The target was a CdiI immunity protein domain-containing protein from Alphaproteobacteria, and the starting design was a 90-residue minibinder. Every structure and binding effect here was predicted by computer, not measured.

Target sequence: MKLYRDEHNDPRAEAEGDLAILAAYLESDVQEDKEAAIELLQFLERKHGERIGNAYSITFDDKYVSIEPLHDAEGVQKIGRNIFFQAVEAWIVFISD

Starting design: QESAKEKLKRLSKEYHKAYLLLRDLRDFATPDDAEIIRTILSYMSKFRKFQRGYQTADDEDEKEKAFEEMEKLVEKIVEELEKLIESIKQ

Backbone model:
């Protein structure tokens, strides 16, 4: 996953394949909100929770993180918990710089 | 009849569309537009705080107030974006 700031200093994420929705989620629904990102890690640890964001809805269970586009429920994708943890932790470090 | 969850999704989508529009418009802005842009960014920051506050609040009055603030902020953001568009057209 590639993290960078654009010409307006807005944080961006790029990834391919199964990680593309995760990159889009971080960029659209977390952005610079560190408290929101920390809360996602709490939901992950508890294996329970839901948040409605700007472009996606996200839910947590004991195996997966499910990311669903608000405009297309059939677009839901499941992300492994360890992959999600690593991505969010990297994002928190990135937006804290 | 729109549920609270559906209304939250609708307002969140409206905010996101405004965010993407601002990001596109900034490529055409001049230094004369800096105050309008700063104002929009301030409203957007407040919207996100109320959006998260709505979902974490335990008290129904706090939830309703957050929802009202989110609606007001989306309207203000759209109004300022219209001003920015007019300024860029000049």
């Amino acid at each position: 996953m590639k993290l960078y700031r654009d010409e307006h200093n807005d944080p961006r994420a790029e990834a391919e394949g199964d990680l593309a929705i995760l990159a889009a989620y971080l960029e659209s629904d977390v952005q610079e909100d560190k408290e929101a990102a920390i809360e996602l890690l709490q939901f992950l640890e508890r294996k329970h929770g839901e948040r409605i964001g700007n472009a996606y809805s996200i839910t947590f269970d004991d195996k997966y993180v499910s990311i669903e586009p608000l405009h297309d429920a059939e677009g839901v994708q499941k992300i492994g918990r360890n992959i999600f943890f690593q991505a969010v932790e990297a994002w928190i470090v990135f937006i804290s710089d | 009849q729109e549920s609270a969850k559906e209304k939250l999704k609708r307002l969140s989508k409206e905010y996101h569309k405004a965010y993407l529009l601002l990001r596109d418009l900034r490529d055409f802005a001049t230094p004369d537009d800096a105050e309008i842009i700063r104002t929009i960014l301030s409203y957007m920051s407040k919207f996100r705080k109320f959006q998260r506050g709505y979902q974490t609040a335990d008290d129904e009055d706090e939830k309703e107030k957050a929802f009202e603030e989110m609606e007001k902020l989306v309207e203000k953001i759209v109004e300022e974006l219209e001003k920015l568009i007019e300024s860029i057209k000049q």

The design met the target with two helices. Helix 1 ran from the target's E50, I52 and L70, past N54, to E27 and H8. Helix 2 reached the target's Q31, N54, I52 and the acidic pair D33 and E35. We follow each step against the reference, the best design up to that point.

## Step 1: L8Y, H16V, T56R

The binder's L8 lay against the target's I52, H16 against S28, N54 and A55, and T56 grazed E39. In the prediction, these mutations together seemed highly unfavorable to binding. No reliable pose emerged, so the cause remained open.

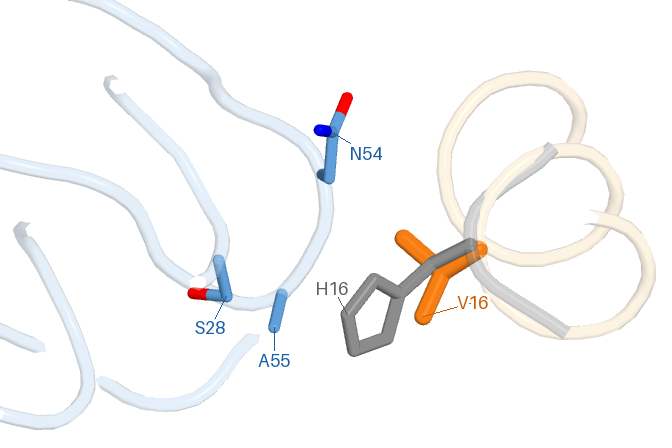
H16V, laid onto the earlier pose, by the target's S28, N54 and A55, with the old side chain gray, the new orange and target residues blue. In every panel, a dashed line is a polar contact in that particular model; the text follows the consensus of the predictions, so the two can differ.

## Step 2: K9R, R26L

On helix 1, K9 rested on the target's I52 and L70, and R26 on H8. With both mutations applied, predicted binding was reduced. The placement became uncertain, and neither change could be singled out.

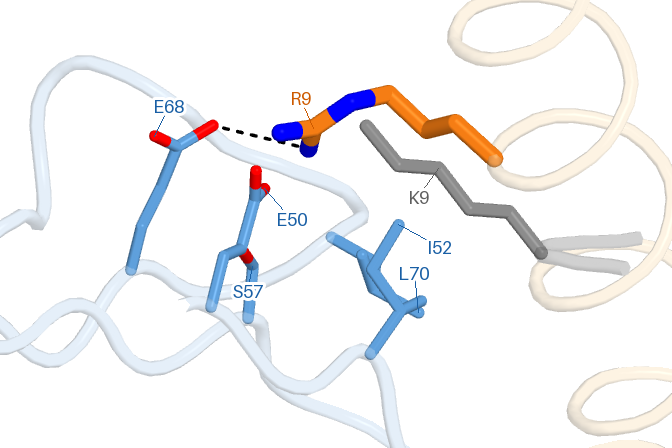
K9R by the target's E50, I52 and L70.

## Step 3: K9H, S12R, D27L

Near K9 and its hydrophobic contacts, S12 hydrogen-bonded to the backbone of the target's G53. D27 bonded to the target's H8, close to the like-charged E7. Carrying these mutations, the binder was expected to attach far less firmly. There was no dependable pose, though arginine may have been too bulky for the serine's place.

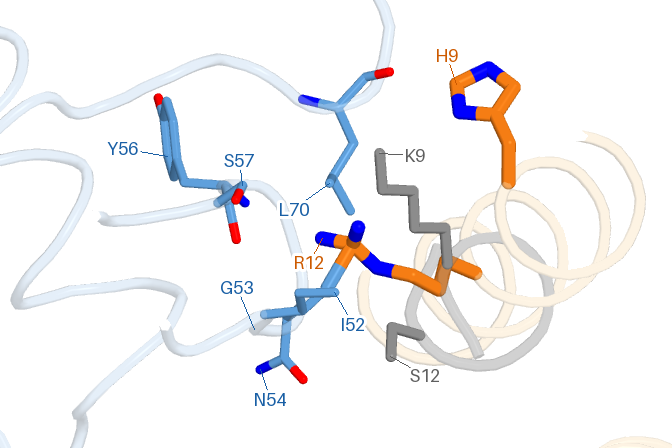
S12R and K9H by the target's I52, G53 and L70.

## Step 4: R52H

R52, on helix 2, formed salt bridges with the target's D33 and E35 and leaned on A36. Of the two designs, the better predicted binder was the reference. The variant found no convincing pose. Histidine, shorter and mostly uncharged, probably could not serve both acids.

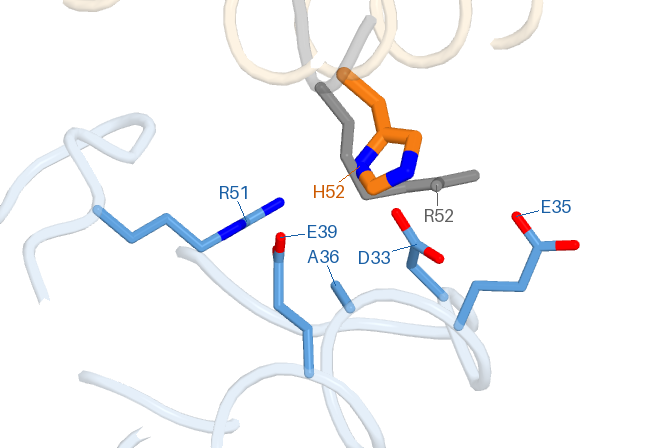
R52H by the target's D33, E35 and A36.

## Step 5: Q55M

The binder's Q55 touched the target's I52 and hydrogen-bonded to its backbone. Q55M was a predicted loss for binding. Its pose was unresolved, but methionine lacks the amide that made this bond, which may explain the result.

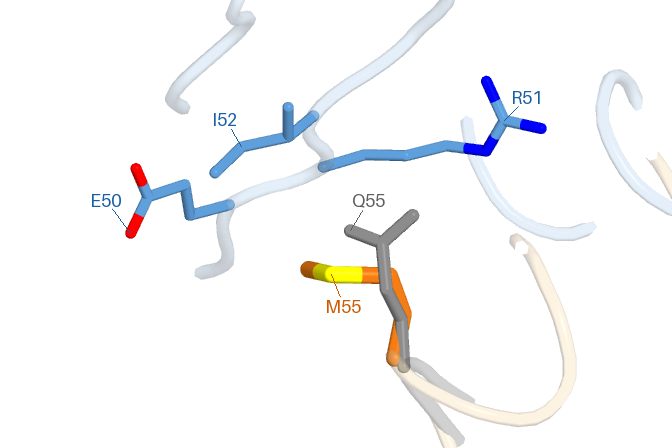
Q55M by the target's E50, R51 and I52.

## Step 6: Y19W, R26K, Q55N

Y19 sat on the target's Q31, R26 on H8, and Q55 held the I52 backbone. The variant complex was modelled as binding more tightly, and it became the reference.

W19 stayed on Q31, while K26 kept H8 and added a salt bridge to the target's D10. N55 preserved the backbone bond with a shorter amide and touched the target's R51. Elsewhere, the binder's K13 reached H71, and R52 settled against D33 and E39. The new charge pair plausibly helped, but the three mutations shared the credit.

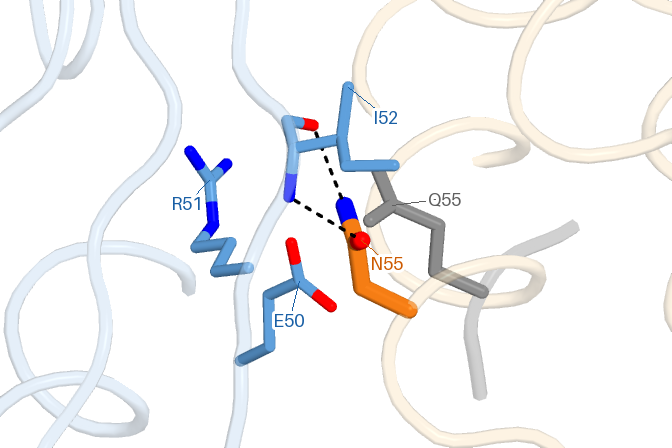
Q55N by the target's E50, R51 and I52.

## Step 7: R23G

The binder's R23 paired with the target's E27 while lying against the positive R12. Placed in the reference, R23G seemed unfavorable to predicted binding. Glycine only brushed the target's H8, and K13 lost H71. The salt bridge was probably worth the nearby repulsion, and glycine may also have loosened the helix.

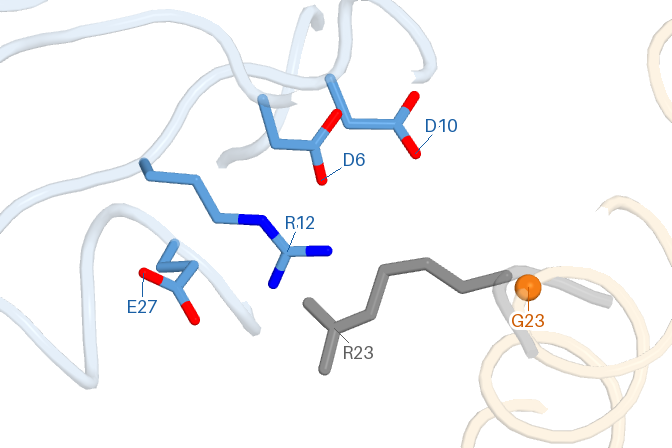
R23G by the target's R12 and E27.

## Step 8: H16N, R48L

H16 covered the target's S28, N54 and A55, and R48, on helix 2, now rested on D33. With both applied, predicted binding was greatly enhanced, giving a new reference.

N16 touched only the target's N54, L48 just skimmed Q31, D33 and N54, and K13 lost H71. The contacts did not explain such a gain. Smaller side chains may have let the helices seat better, but neither mutation was tested alone.

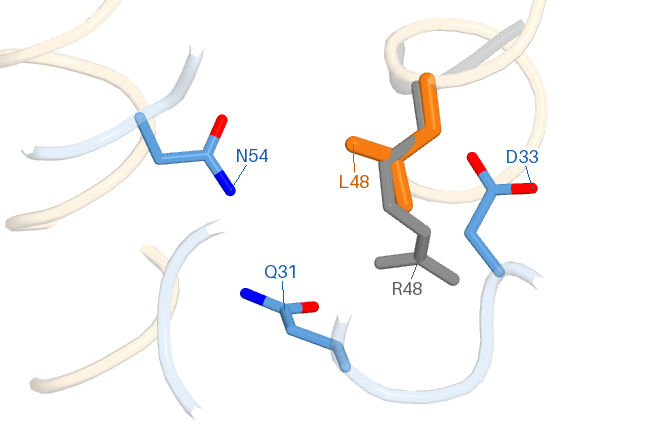
R48L by the target's Q31, D33 and N54.

## Step 9: R52S

R52 now spanned the target's D33, E35, A36 and E39, with salt bridges to the first two. Carrying R52S, the binder was predicted to attach much less firmly. Serine made a hydrogen bond to E39, the binder's K49 picked up E35, and Q51 met G53. These apparently could not replace a long, positive side chain in this acidic patch.

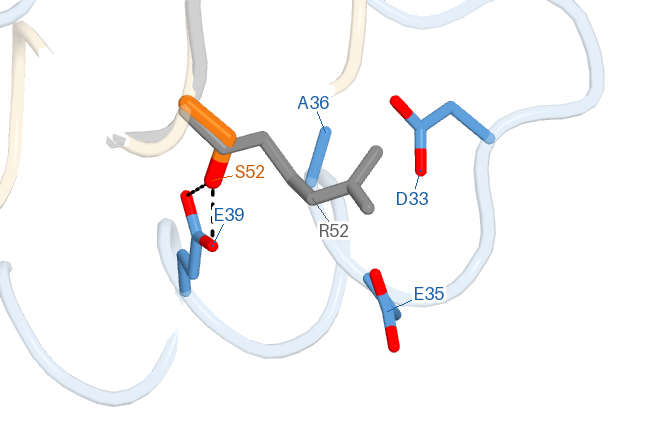
R52S by the target's D33, E35, A36 and E39.

## Step 10: Y15W, D27L, R52K

Y15 lay on the target's N54, D27 bonded to H8, and R52 bridged D33 and E35. Between reference and variant, the computed advantage went to the reference by a wide margin. No trustworthy pose was found. Lysine kept the charge without arginine's broad hydrogen-bonding head, but either companion mutation could have been responsible.

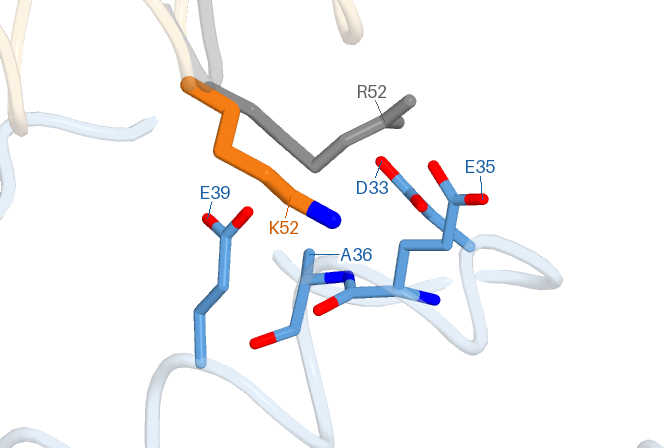
R52K, laid onto the earlier pose, by the target's D33, E35 and E39.

## Step 11: R23D, D27L, Q51V

R23 paired with the target's E27, D27 bonded to H8, and Q51 hydrogen-bonded to the target's R51 and N54. This combination was a large predicted loss, with no settled pose. Aspartate would have faced the like-charged E27, and neither leucine nor valine could supply side-chain hydrogen bonds, so there were several possible causes.

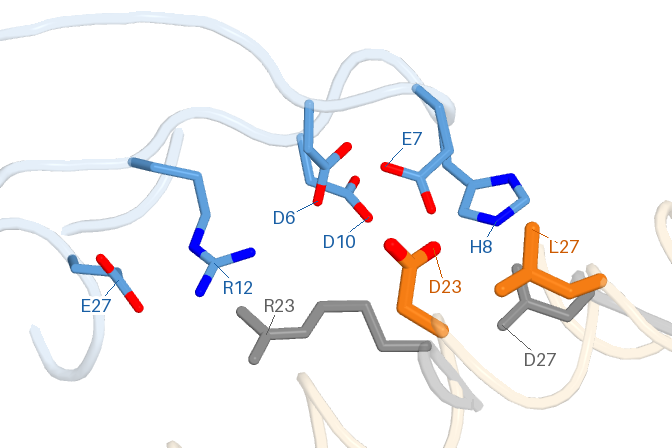
R23D and D27L, laid onto the earlier pose, by the target's E7, H8, R12 and E27.

## Step 12: L48M

The binder's L48 made only glancing contact with the target's Q31, D33 and N54. The L48M complex was computed to bind more tightly and took over as the reference. Methionine packed against D33, and the binder's Q51 gained contact with G53. A slender, flexible, uncharged chain probably fitted here better than branched leucine.

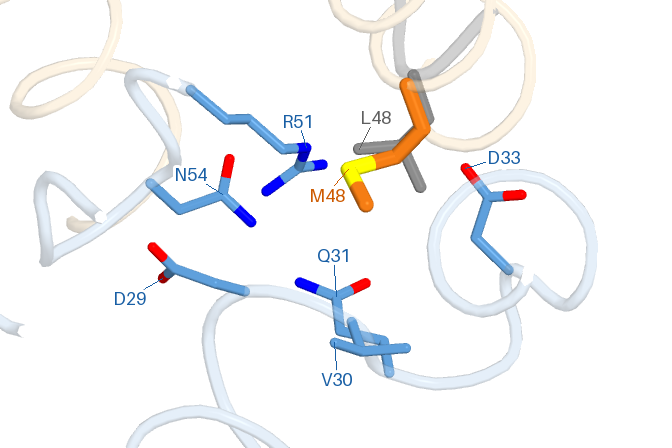
L48M by the target's Q31, D33 and N54.

## Step 13: W19F, M48F

W19 by now spread across the target's E27, S28 and Q31, and M48 lay on D33. Together, the two phenylalanines seemed strongly unfavorable to predicted binding.

F19 retained only Q31, while F48 touched Q31 and D33. The binder's Q51 lost G53, and R52 lost a salt bridge it had formed with E39. Less coverage at 19, a rigid ring at 48, or both could have been the cause.

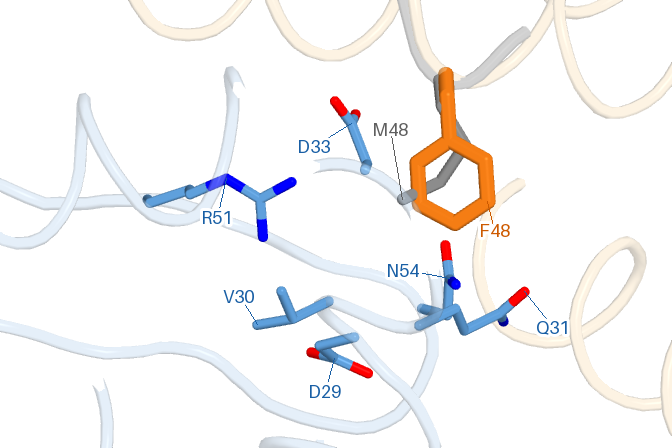
M48F by the target's Q31, D33 and N54.

## Step 14: K13M

K13, on helix 1, rested on the target's L70. With K13M applied, modelled binding was enhanced, and this became the reference. Methionine touched both L70 and H71. It offered similar reach without the charge, which likely suited the leucine and the histidine ring.

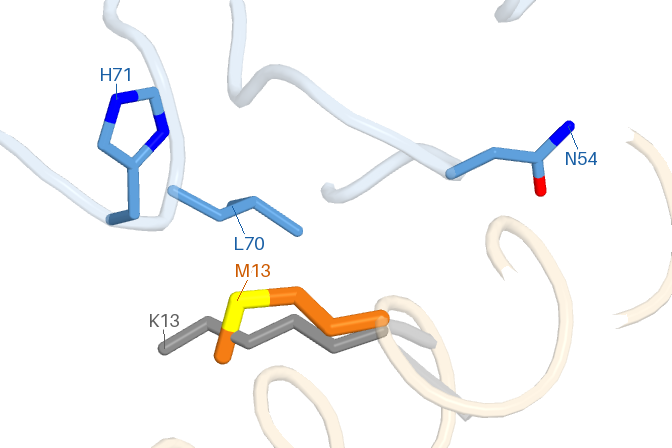
K13M by the target's L70 and H71.

## Step 15: D27N, E80G

D27 bonded to the target's H8 beside E7, while E80, on helix 3, had no lasting target contact. Carrying both mutations, the binder was expected to attach about as firmly, so the reference stood. N27 kept the hydrogen bond without the charge, and G80 stayed clear of the target.

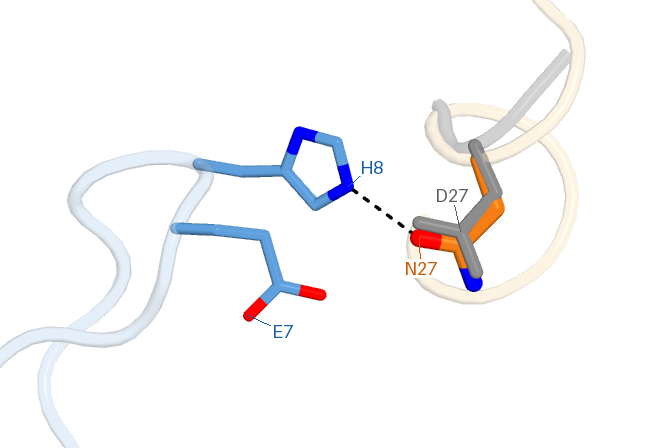
D27N by the target's E7 and H8.

## Step 16: D27N

Here D27, the partner of the target's H8, was changed alone. Neither design was clearly the better predicted binder, and the mutation was not kept. The hydrogen bond survived again, suggesting that repulsion from the target's E7 had cost little.

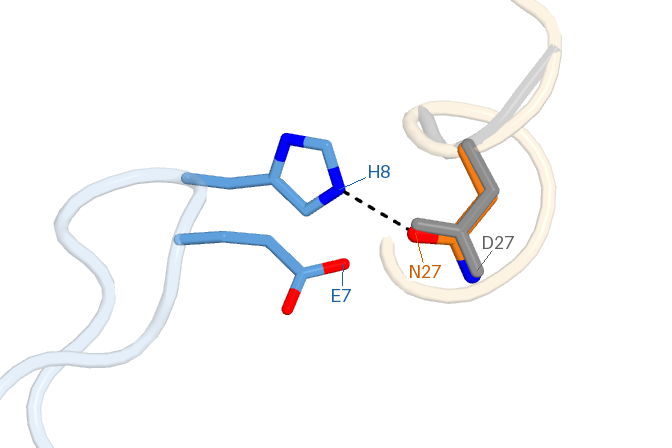
D27N alone, by the target's E7 and H8.

## Step 17: K17A, T56N

The binder's K17 had no consistent partner, and T56 only grazed the target's E39. The pair was predicted to be roughly binding-neutral and was left behind. A17 remained out of contact, while N56 hydrogen-bonded to E39. Such a bond at the rim may do little more than replace one to water.

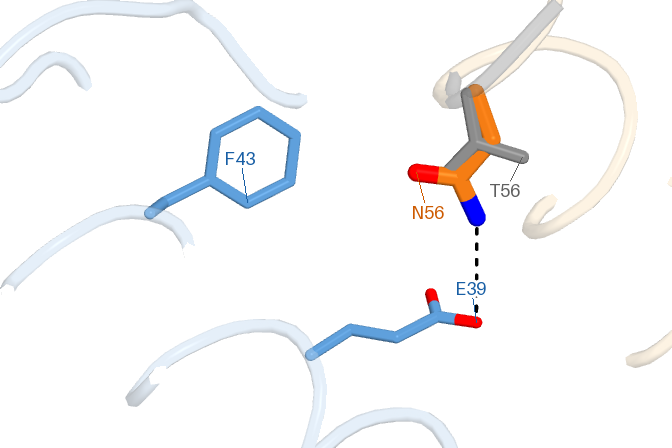
T56N by the target's E39 and F43.

## Step 18: S12N

S12 bonded to the backbone of the target's G53 and touched N54. The S12N complex was modelled as binding about as tightly as the reference, which stayed. N12 bonded to the backbones of both I52 and G53, and the binder's Y15 gained a bond to Q31. However, M13 lost H71 and Q51 lost G53, so the changes perhaps cancelled.

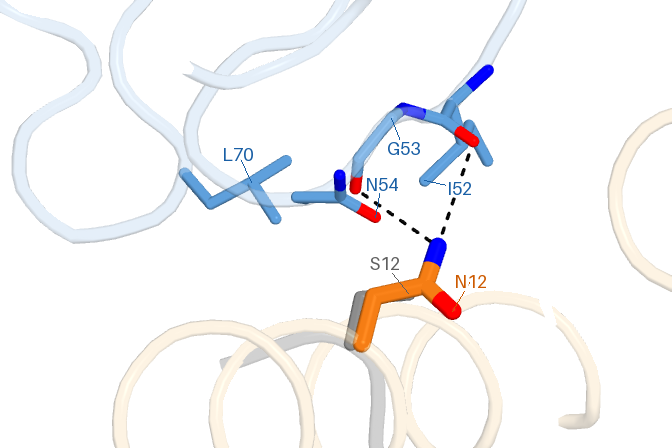
S12N by the target's I52, G53 and N54.

## Step 19: T30G

T30 sat in a binder loop without steady target contact. T30G seemed inconsequential for predicted binding and was not adopted. Glycine likewise found no partner, which fits a position outside the interface.

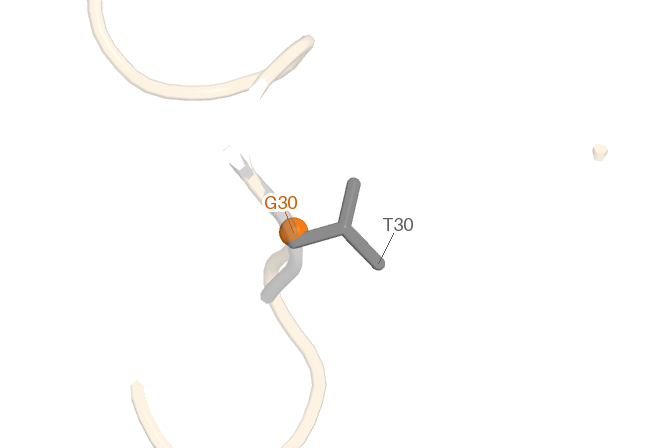
T30G, with no target residue near enough to draw.

## The final design

The best design came from step 14 and carried K13M, H16N, Y19W, R26K, R48M and Q55N. It had a confidently modelled interface and was predicted to bind far better than the start.

Final design: QESAKEKLKRLSMEYNKAWLLLRDLKDFATPDDAEIIRTILSYMSKFMKFQRGYNTADDEDEKEKAFEEMEKLVEKIVEELEKLIESIKQ

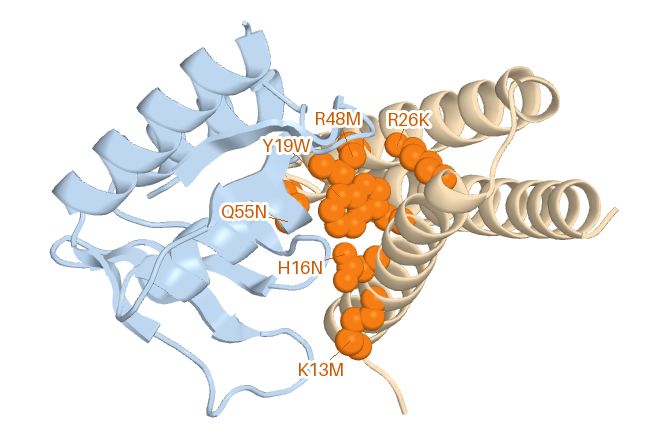
The final complex, with the target pale blue, the binder pale orange and the changed side chains as orange spheres.

## What this target wants

The predictions favored long, positive side chains facing the target's acids: the binder's R52 at D33 and E35, and R23 at E27. They favored methionine at 13, against the target's L70 and H71, and at 48, against D33. N16, W19, K26 and N55 also belonged to the favored design, though each arrived in company.

Along the target's stretch from I52 to N54, the models kept polar hydrogen-bonding side chains at binder positions 12, 51 and 55, with L8 and K9 covering I52. Position 27 accepted aspartate or asparagine, both bonding to the target's H8.

The predictions argued against shortening R52, stripping R23, putting methionine at 55, or placing phenylalanine at both 19 and 48. Every combination containing D27L also fared much worse, although that mutation was never isolated.